Q: What surface of the target does the binder cover?

A: The target is an ArsR/SmtB family metalloregulator from Nicoliella spurrieriana. The starting antibody Fv covers a mostly helical patch and an adjoining loop, where hydrophobic side chains lie among charged and polar ones. All structures here are models, so every effect on binding is a prediction rather than a measurement.

Q: The target sequence is MLSNINRLKILYLLDGQALSVNQIAEAIQLEQSAVSHQLKILRDFQLVNVNQVGKNKEYQVDDPHIFDIINEAVEHSDHVMRGVEHGK

The starting Fv, numbered sequentially along each chain, is VH: EVQLVESGAEVKKPGSSVKVSCMASGGTFSTQGFSWVRQAPGQGLEWMGGIFLRSGSTNYAQKFQGRVTITADASTSTVYMELSSLRSEDTAVYYCARIEIVDSGFKITDILDVWGQGTTVTVSS VL: QSALTQPASLSGSPGQSITISCSGSSSNVRRLDAISWYQQHPGKAPKLIIYDDSKRPSGVSDRLSGSKSGTTASLTISGLQAEDEADYYCSSNKYFGESVFGGGTKLTVL

Structure prediction before any mutation:
Amino acid sequence: MLSNINRLKILYLLDGQALSVNQIAEAIQLEQSAVSHQLKILRDFQLVNVNQVGKNKEYQVDDPHIFDIINEAVEHSDHVMRGVEHGK
Amino acid sequence: EVQLVESGAEVKKPGSSVKVSCMASGGTFSTQGFSWVRQAPGQGLEWMGGIFLRSGSTNYAQKFQGRVTITADASTSTVYMELSSLRSEDTAVYYCARIEIVDSGFKITDILDVWGQGTTVTVSS
Amino acid sequence: QSALTQPASLSGSPGQSITISCSGSSSNVRRLDAISWYQQHPGKAPKLIIYDDSKRPSGVSDRLSGSKSGTTASLTISGLQAEDEADYYCSSNKYFGESVFGGGTKLTVL
């Protein structure tokens, strides 16, 4: 339940920017291990990619067109977005 | 209950640097974020950069990239902003402000909910 | 760069309602992110008065209300009073930790 909500928050946080696990964890106030787990899921679904920037890994959205779909769903129904976040 | 107190006014020559301090009281310093915002005489607010202490991340406005450095000292609960290569157009009031992270349901937003009193920096020859 | 456009100045009489607009200036913005509003009296630090488009911090008068539609946010002050004379800034964050400010609106109460 919470992990689905946090995956959506991570996606929105990566809208137009690349962030490290540490920066994402601070923004959403989760442990780095929980954030890494969600990023692995997002990467496995090809929603984010990772680049090496110096010694740091940074994550970014693979195709920003996903936000056109997500934003439309959020505007039409909190229930749809809550269903995705809660697995309902 | 979080309060921010900034260092006193500064007069600087062009080409020098200034380091403004912002002491935070209340809350847990190491988990907070802070922004620096300046205001030239008769002008609007201009975001310069910020620091998140939990991650140690800094982010700077492109205009100031390479000239601004934001640091913190947890032992004194103080955030610093250093601006180098000063010019007359850097004459401004420099504010520190606390970043509050707001969960808006599906998004995270940042607001500046507590502000310091401002530090006047005058750059003149 | 995303800019927020505000009228430079507005005026109103005591008791009137006035609305300050804040518009995204780039046609590439899919929608305006969450908007905050700050009030600044002369010689004072800014004060947060509206966040998350329409929410008021504790202690802010309900005469101040915020709204957002599409790429435009609005601050409405009803029952205008002398103490409402101030500069008003809208703001949004573009990236983690970044704040983008509008140019400010000087509100005069005549």

With this as the reference, what comes of heavy-chain F52->K, S55->K and F106->Y in step 1?

A: Predicted binding is about unchanged. In CDR-H2, K52 loses the phenylalanine's contact with target E26, and K55 touches E26 without the serine's hydrogen bonds. In CDR-H3, Y106 still rests on target L8, Y12 and V74. The pose shifts, bringing light-chain D33 near the like-charged target D15. Lysines beside a glutamate look attractive, but neither forms a salt bridge.

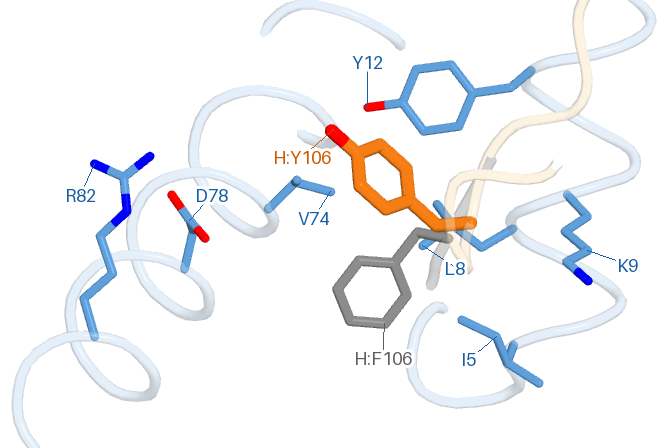
Heavy-chain F106->Y near target L8, Y12 and V74, with the old side chain gray, the new one orange and target residues blue. The close-ups each come from a single predicted structure, whose polar contacts are dashed; only those that persist from model to model count as bonds in the text.

Q: Step 2 is heavy-chain I108->D, in CDR-H3. What happens?

A: It is expected to hurt badly. The isoleucine lies against target I28, and with aspartate the model finds no reliable pose. Putting a charge against a hydrophobic side chain is probably costly.

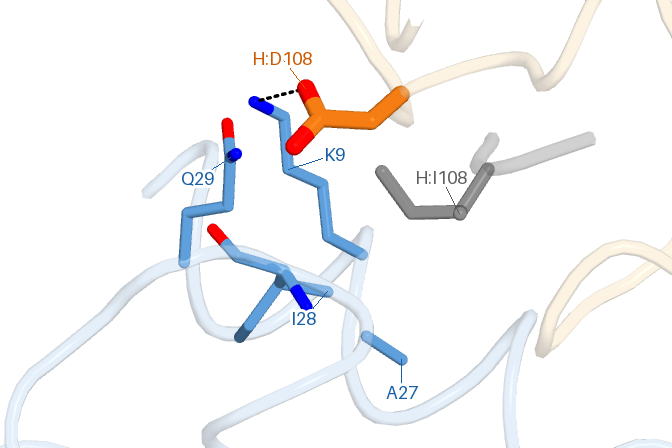
Heavy-chain I108->D near target K9, A27 and I28.

Q: How about step 3, heavy-chain R54->F and F106->K with light-chain Y95->S?

A: The trio is expected to hurt greatly, leaving the placement uncertain. In the reference, CDR-H2's R54 touches target E26, F106 covers the L8, Y12 and V74 patch, and CDR-L3's Y95 meets target G16 and Q17. All three change character at once, so none can be singled out.

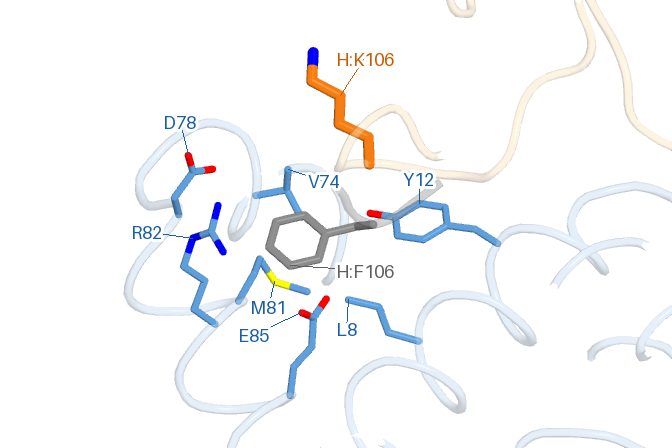
Heavy-chain F106->K, laid onto the reference pose, near target L8, Y12, V74 and D78.

Q: And heavy-chain I108->W in step 4?

A: Expect it to hurt severely, again with no trustworthy pose. Tryptophan is hydrophobic, but may be too bulky for the isoleucine's place beside target I28. Together with the aspartate, this suggests that both size and polarity matter there.

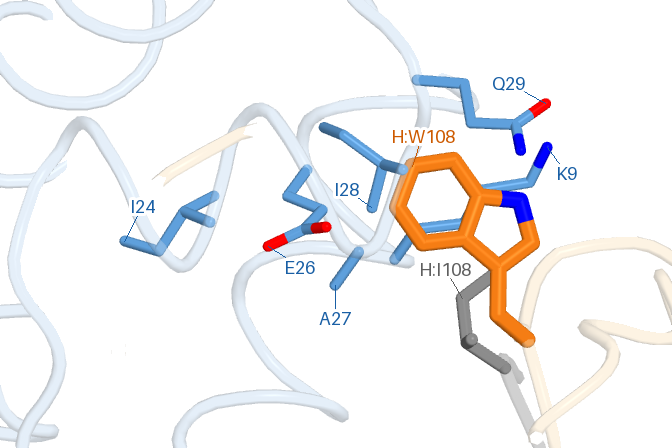
Heavy-chain I108->W, laid onto the reference pose, near target K9, A27 and I28.

Q: What does heavy-chain F52->Y do in step 5?

A: It is expected to help a great deal, and becomes the reference. The ring stays against target E26, while new contacts appear from heavy-chain S55 to target Q23, heavy-chain I101 to E26, and light-chain Y95 to L19. A hydroxyl may suit these polar surroundings, though no hydrogen bond from it is seen. The benefit could come from the neighbors settling closer.

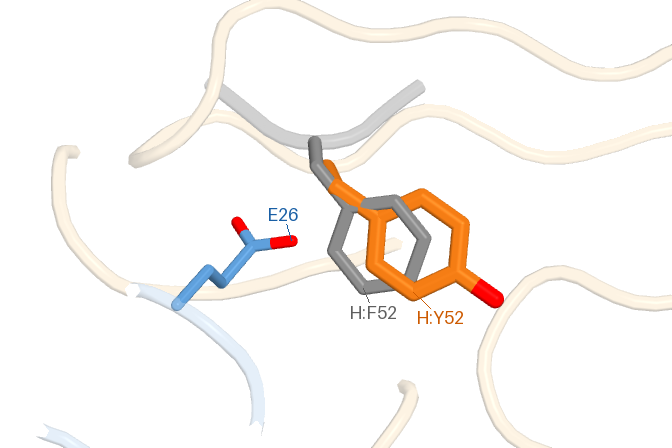
Heavy-chain F52->Y beside target E26.

Q: Step 6 combines heavy-chain F106->L and I108->L with light-chain Y95->H. How does it fare?

A: These are expected to hurt substantially. In the current reference, Y95 spans target L13, L19, Q23, E26 and A27, with hydrogen bonds to Q17, Q23 and E26. Histidine keeps only L13, A27 and the backbone bond to Q17. L108 holds target A27 but loses L13 and I28, while L106 keeps L8 and V74 and adds Y12. The pose moves and CDR-H2 loses contacts too, so the cost may be shared.

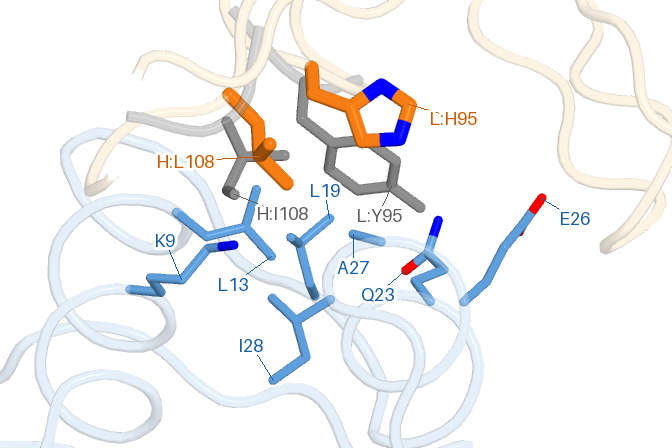
Light-chain Y95->H and heavy-chain I108->L near target L13, L19, E26, A27 and I28.

Q: What about light-chain Y95->M, alone, in step 7?

A: That is expected to hurt sharply, and no dependable pose emerges. Methionine offers neither a flat ring nor a hydroxyl, and this site, with leucines beside Q23 and E26, seems to use both.

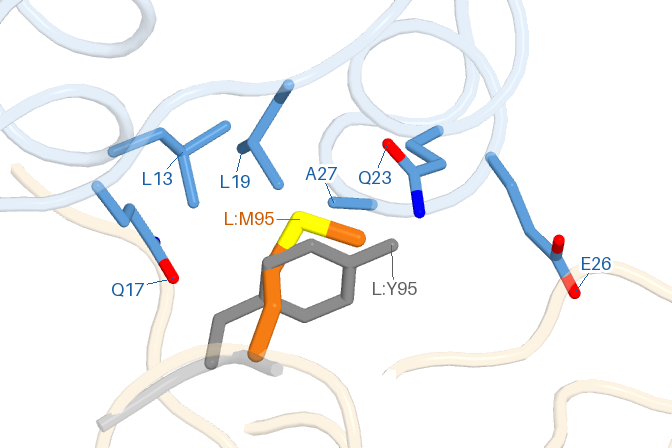
Light-chain Y95->M near target L13, L19, Q23 and E26.

Q: Step 8 makes light-chain F96->N, also in CDR-L3. What follows?

A: It is expected to hurt. Phenylalanine leans on target L19 and Q23, whereas the smaller asparagine reaches only L19. Heavy-chain I101 also slips off target E26. Here the amide apparently gains nothing to repay the lost packing.

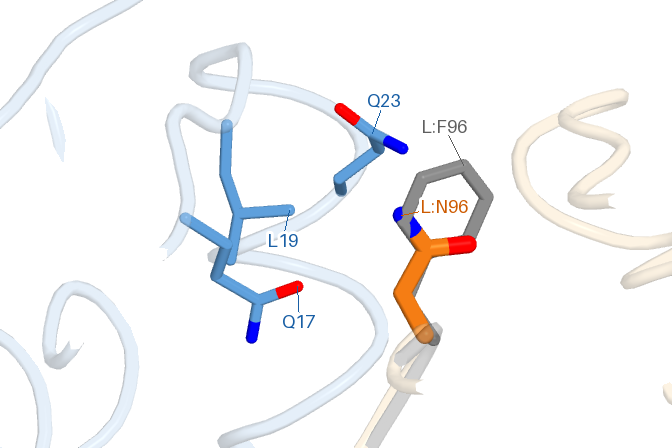
Light-chain F96->N near target Q17, L19 and Q23.

Q: And step 9, heavy-chain R54->H?

A: The mutation is expected to hurt. Histidine still touches target E26, but the backbone hydrogen bond to it disappears. Arginine may position the loop better, and its positive charge may suit the glutamate even without a salt bridge.

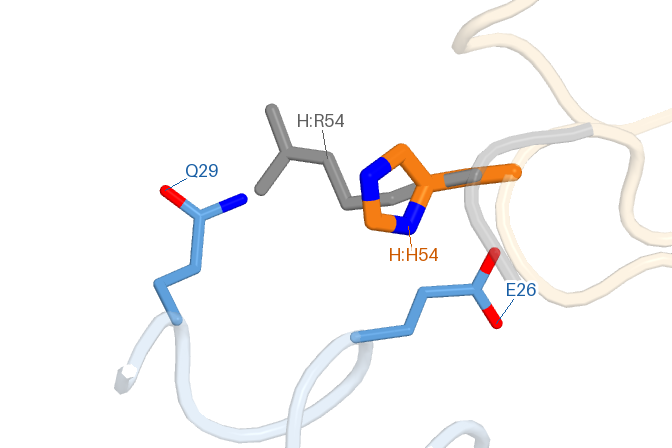
Heavy-chain R54->H near target E26 and Q29.

Q: In step 10, what is the effect of heavy-chain Y52->I?

A: It is expected to hurt heavily. Isoleucine keeps contact with target E26, yet heavy-chain S55 loses its packing against N22, Q23 and E26. As in step 5, this position seems to matter through how it seats the rest of CDR-H2.

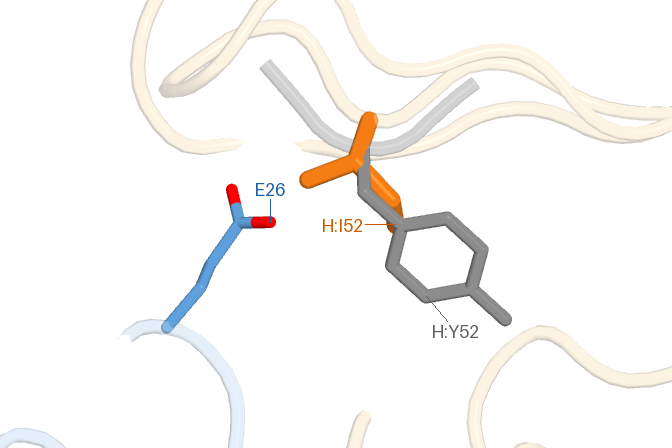
Heavy-chain Y52->I beside target E26.

Q: Step 11 brings heavy-chain G33->S with light-chain F96->N and G97->T. What is the outcome?

A: Together they are expected to help, and all three enter the reference. N96 trades the packing on target Q23 for a hydrogen bond to Q17, keeping L19. S33, in CDR-H1, now grazes target E26, and T97 only brushes Q17, as the glycine did. Heavy-chain I108 gains target K9 and Y12, and light-chain K94 gains Y12. Since F96->N alone is unfavorable, its companions evidently matter, perhaps because replacing glycines steadies the loops.

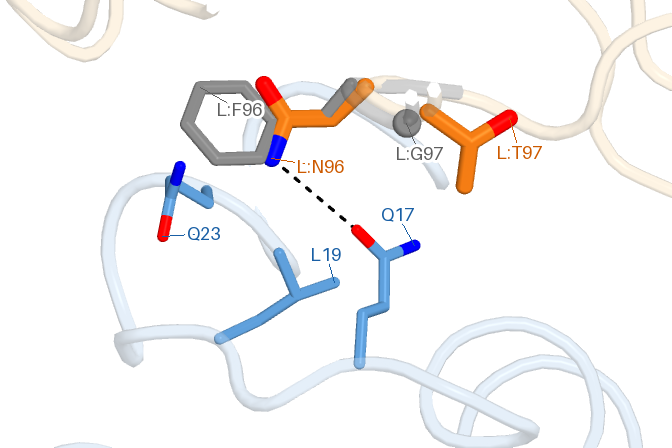
Light-chain F96->N and G97->T near target Q17, L19 and Q23.

Q: What about heavy-chain Y52->F and D110->S with light-chain N96->P, in step 12?

A: This set is expected to hurt. Proline stays on target L19 but loses the hydrogen bond to Q17. F52 still meets target E26, and position 110, in CDR-H3, has no lasting contact either way. Heavy-chain S57 loses its bond to target Q23, and light-chain Y95 leaves L19. Undoing step 5 plausibly contributes, though the effects cannot be separated.

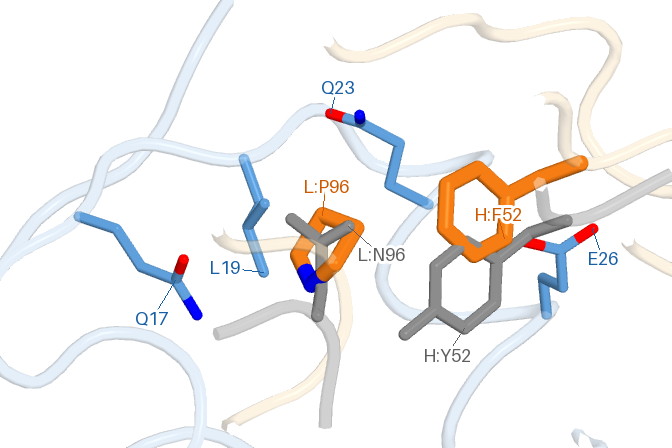
Light-chain N96->P and heavy-chain Y52->F near target Q17, L19 and E26.

Q: How does heavy-chain K107->R, in CDR-H3, do in step 13?

A: It is expected to make little difference, so lysine stays. Both side chains are long and positive, and both lie against target Y12.

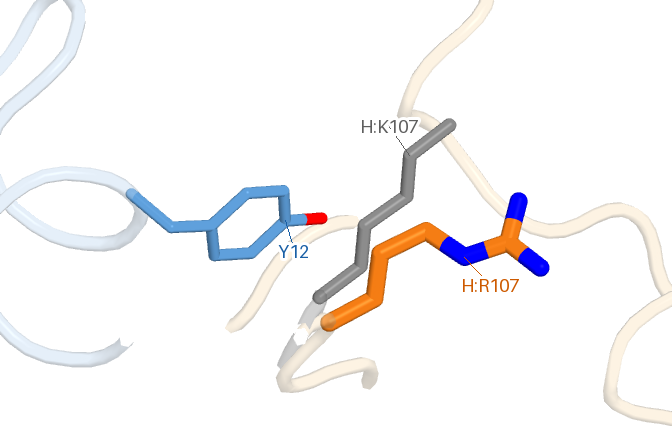
Heavy-chain K107->R beside target Y12.

Q: Step 14 is heavy-chain F106->V. What happens?

A: It is expected to help, giving a new reference. Phenylalanine touches target L8, Y12, I70 and V74. Valine keeps L8 and V74 and exchanges the others for I5, S77 and D78. Next door, heavy-chain K107 gains packing on target V74 and D78 and a salt bridge to E75. The smaller side chain probably lets the loop sit closer to this acidic helix.

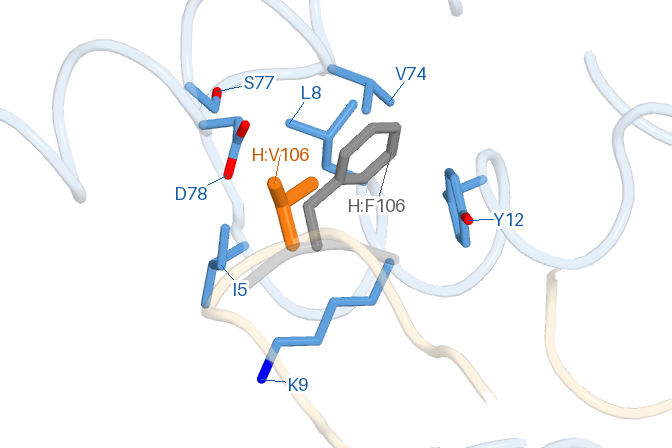
Heavy-chain F106->V near target I5, L8, V74, S77 and D78.

Q: And step 15, heavy-chain K107->V with light-chain L32->R and N93->G?

A: No real change is expected, and the reference stands. V107 retains only target Y12, giving up salt bridges to E75 and D78, and heavy-chain V106 loses V74, S77 and D78. In CDR-L1, the leucine scarcely reaches target E75, but R32 packs against Y12 and V74, which may compensate. Position 93, in CDR-L3, makes no stable contact before or after.

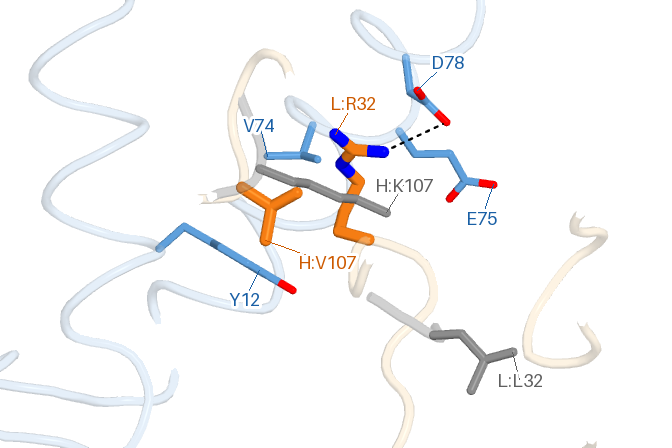
Heavy-chain K107->V and light-chain L32->R near target Y12, V74, E75 and D78.

Q: Step 16 has heavy-chain S57->K and K107->V with light-chain L32->F. What results?

A: The combination is expected to hurt. K57, in CDR-H2, touches target Q23 without the serine's hydrogen bond, and V107 has no persistent contact. Heavy-chain V106 loses target S77 and D78, and I108 loses K9. F32 reaches target N71 and V74, and heavy-chain S55 gains a backbone bond to N22, but these apparently fall short of covering the losses.

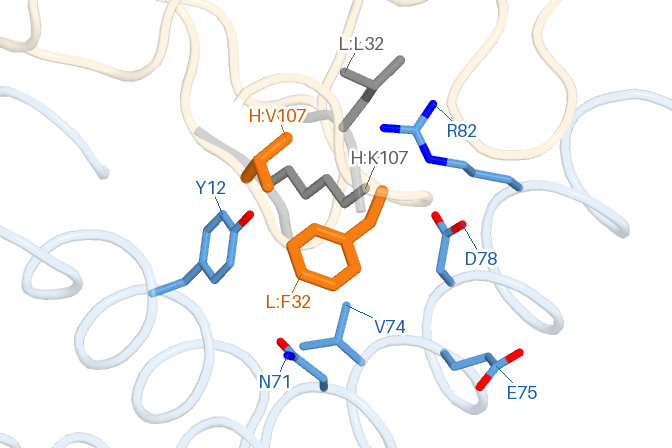
Heavy-chain K107->V and light-chain L32->F near target Y12, N71, V74, E75 and D78.

Q: Which design comes out best overall?

A: The one from step 14, carrying heavy-chain G33->S, F52->Y and F106->V and light-chain F96->N and G97->T. It is predicted to bind far better than the start, with a confidently modeled interface.

Its sequence is VH: EVQLVESGAEVKKPGSSVKVSCMASGGTFSTQSFSWVRQAPGQGLEWMGGIYLRSGSTNYAQKFQGRVTITADASTSTVYMELSSLRSEDTAVYYCARIEIVDSGVKITDILDVWGQGTTVTVSS VL: QSALTQPASLSGSPGQSITISCSGSSSNVRRLDAISWYQQHPGKAPKLIIYDDSKRPSGVSDRLSGSKSGTTASLTISGLQAEDEADYYCSSNKYNTESVFGGGTKLTVL

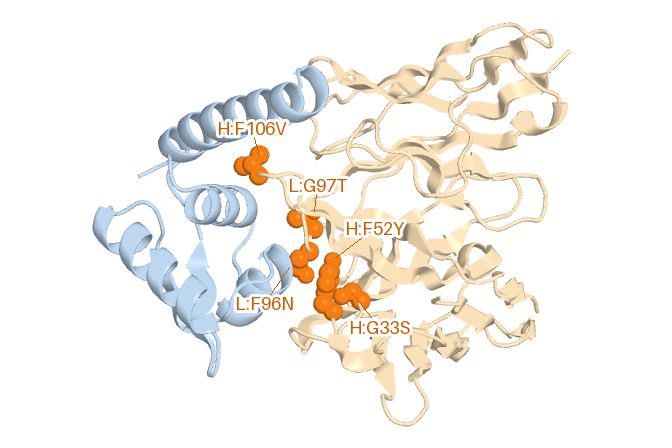
The whole final complex, with the target pale blue, the binder pale orange and side chains that differ from the start as orange spheres.

Q: So what does this target want from a binder?

A: Around target Q23 and E26, the predictions favor tyrosine at heavy-chain 52, arginine at 54 and hydrogen-bonding serines at 55 and 57. They favor tyrosine at light-chain 95, combining packing on target L13, L19 and A27 with hydrogen bonds. Asparagine at light-chain 96 suits target Q17, but is favored only alongside the mutations it came with.

In CDR-H3, they favor isoleucine at heavy-chain 108 against target L13, A27 and I28, and a compact valine at 106 against I5, L8 and V74. Complementary charges surround these contacts, with heavy-chain D103 meeting target K9, heavy-chain K107 meeting E75 and D78, and light-chain D52 and D53 meeting R82, although K107 appears replaceable in some combinations.

The predictions argue against aspartate or tryptophan at heavy-chain 108, isoleucine at 52, histidine at 54, and giving up the tyrosine at light-chain 95.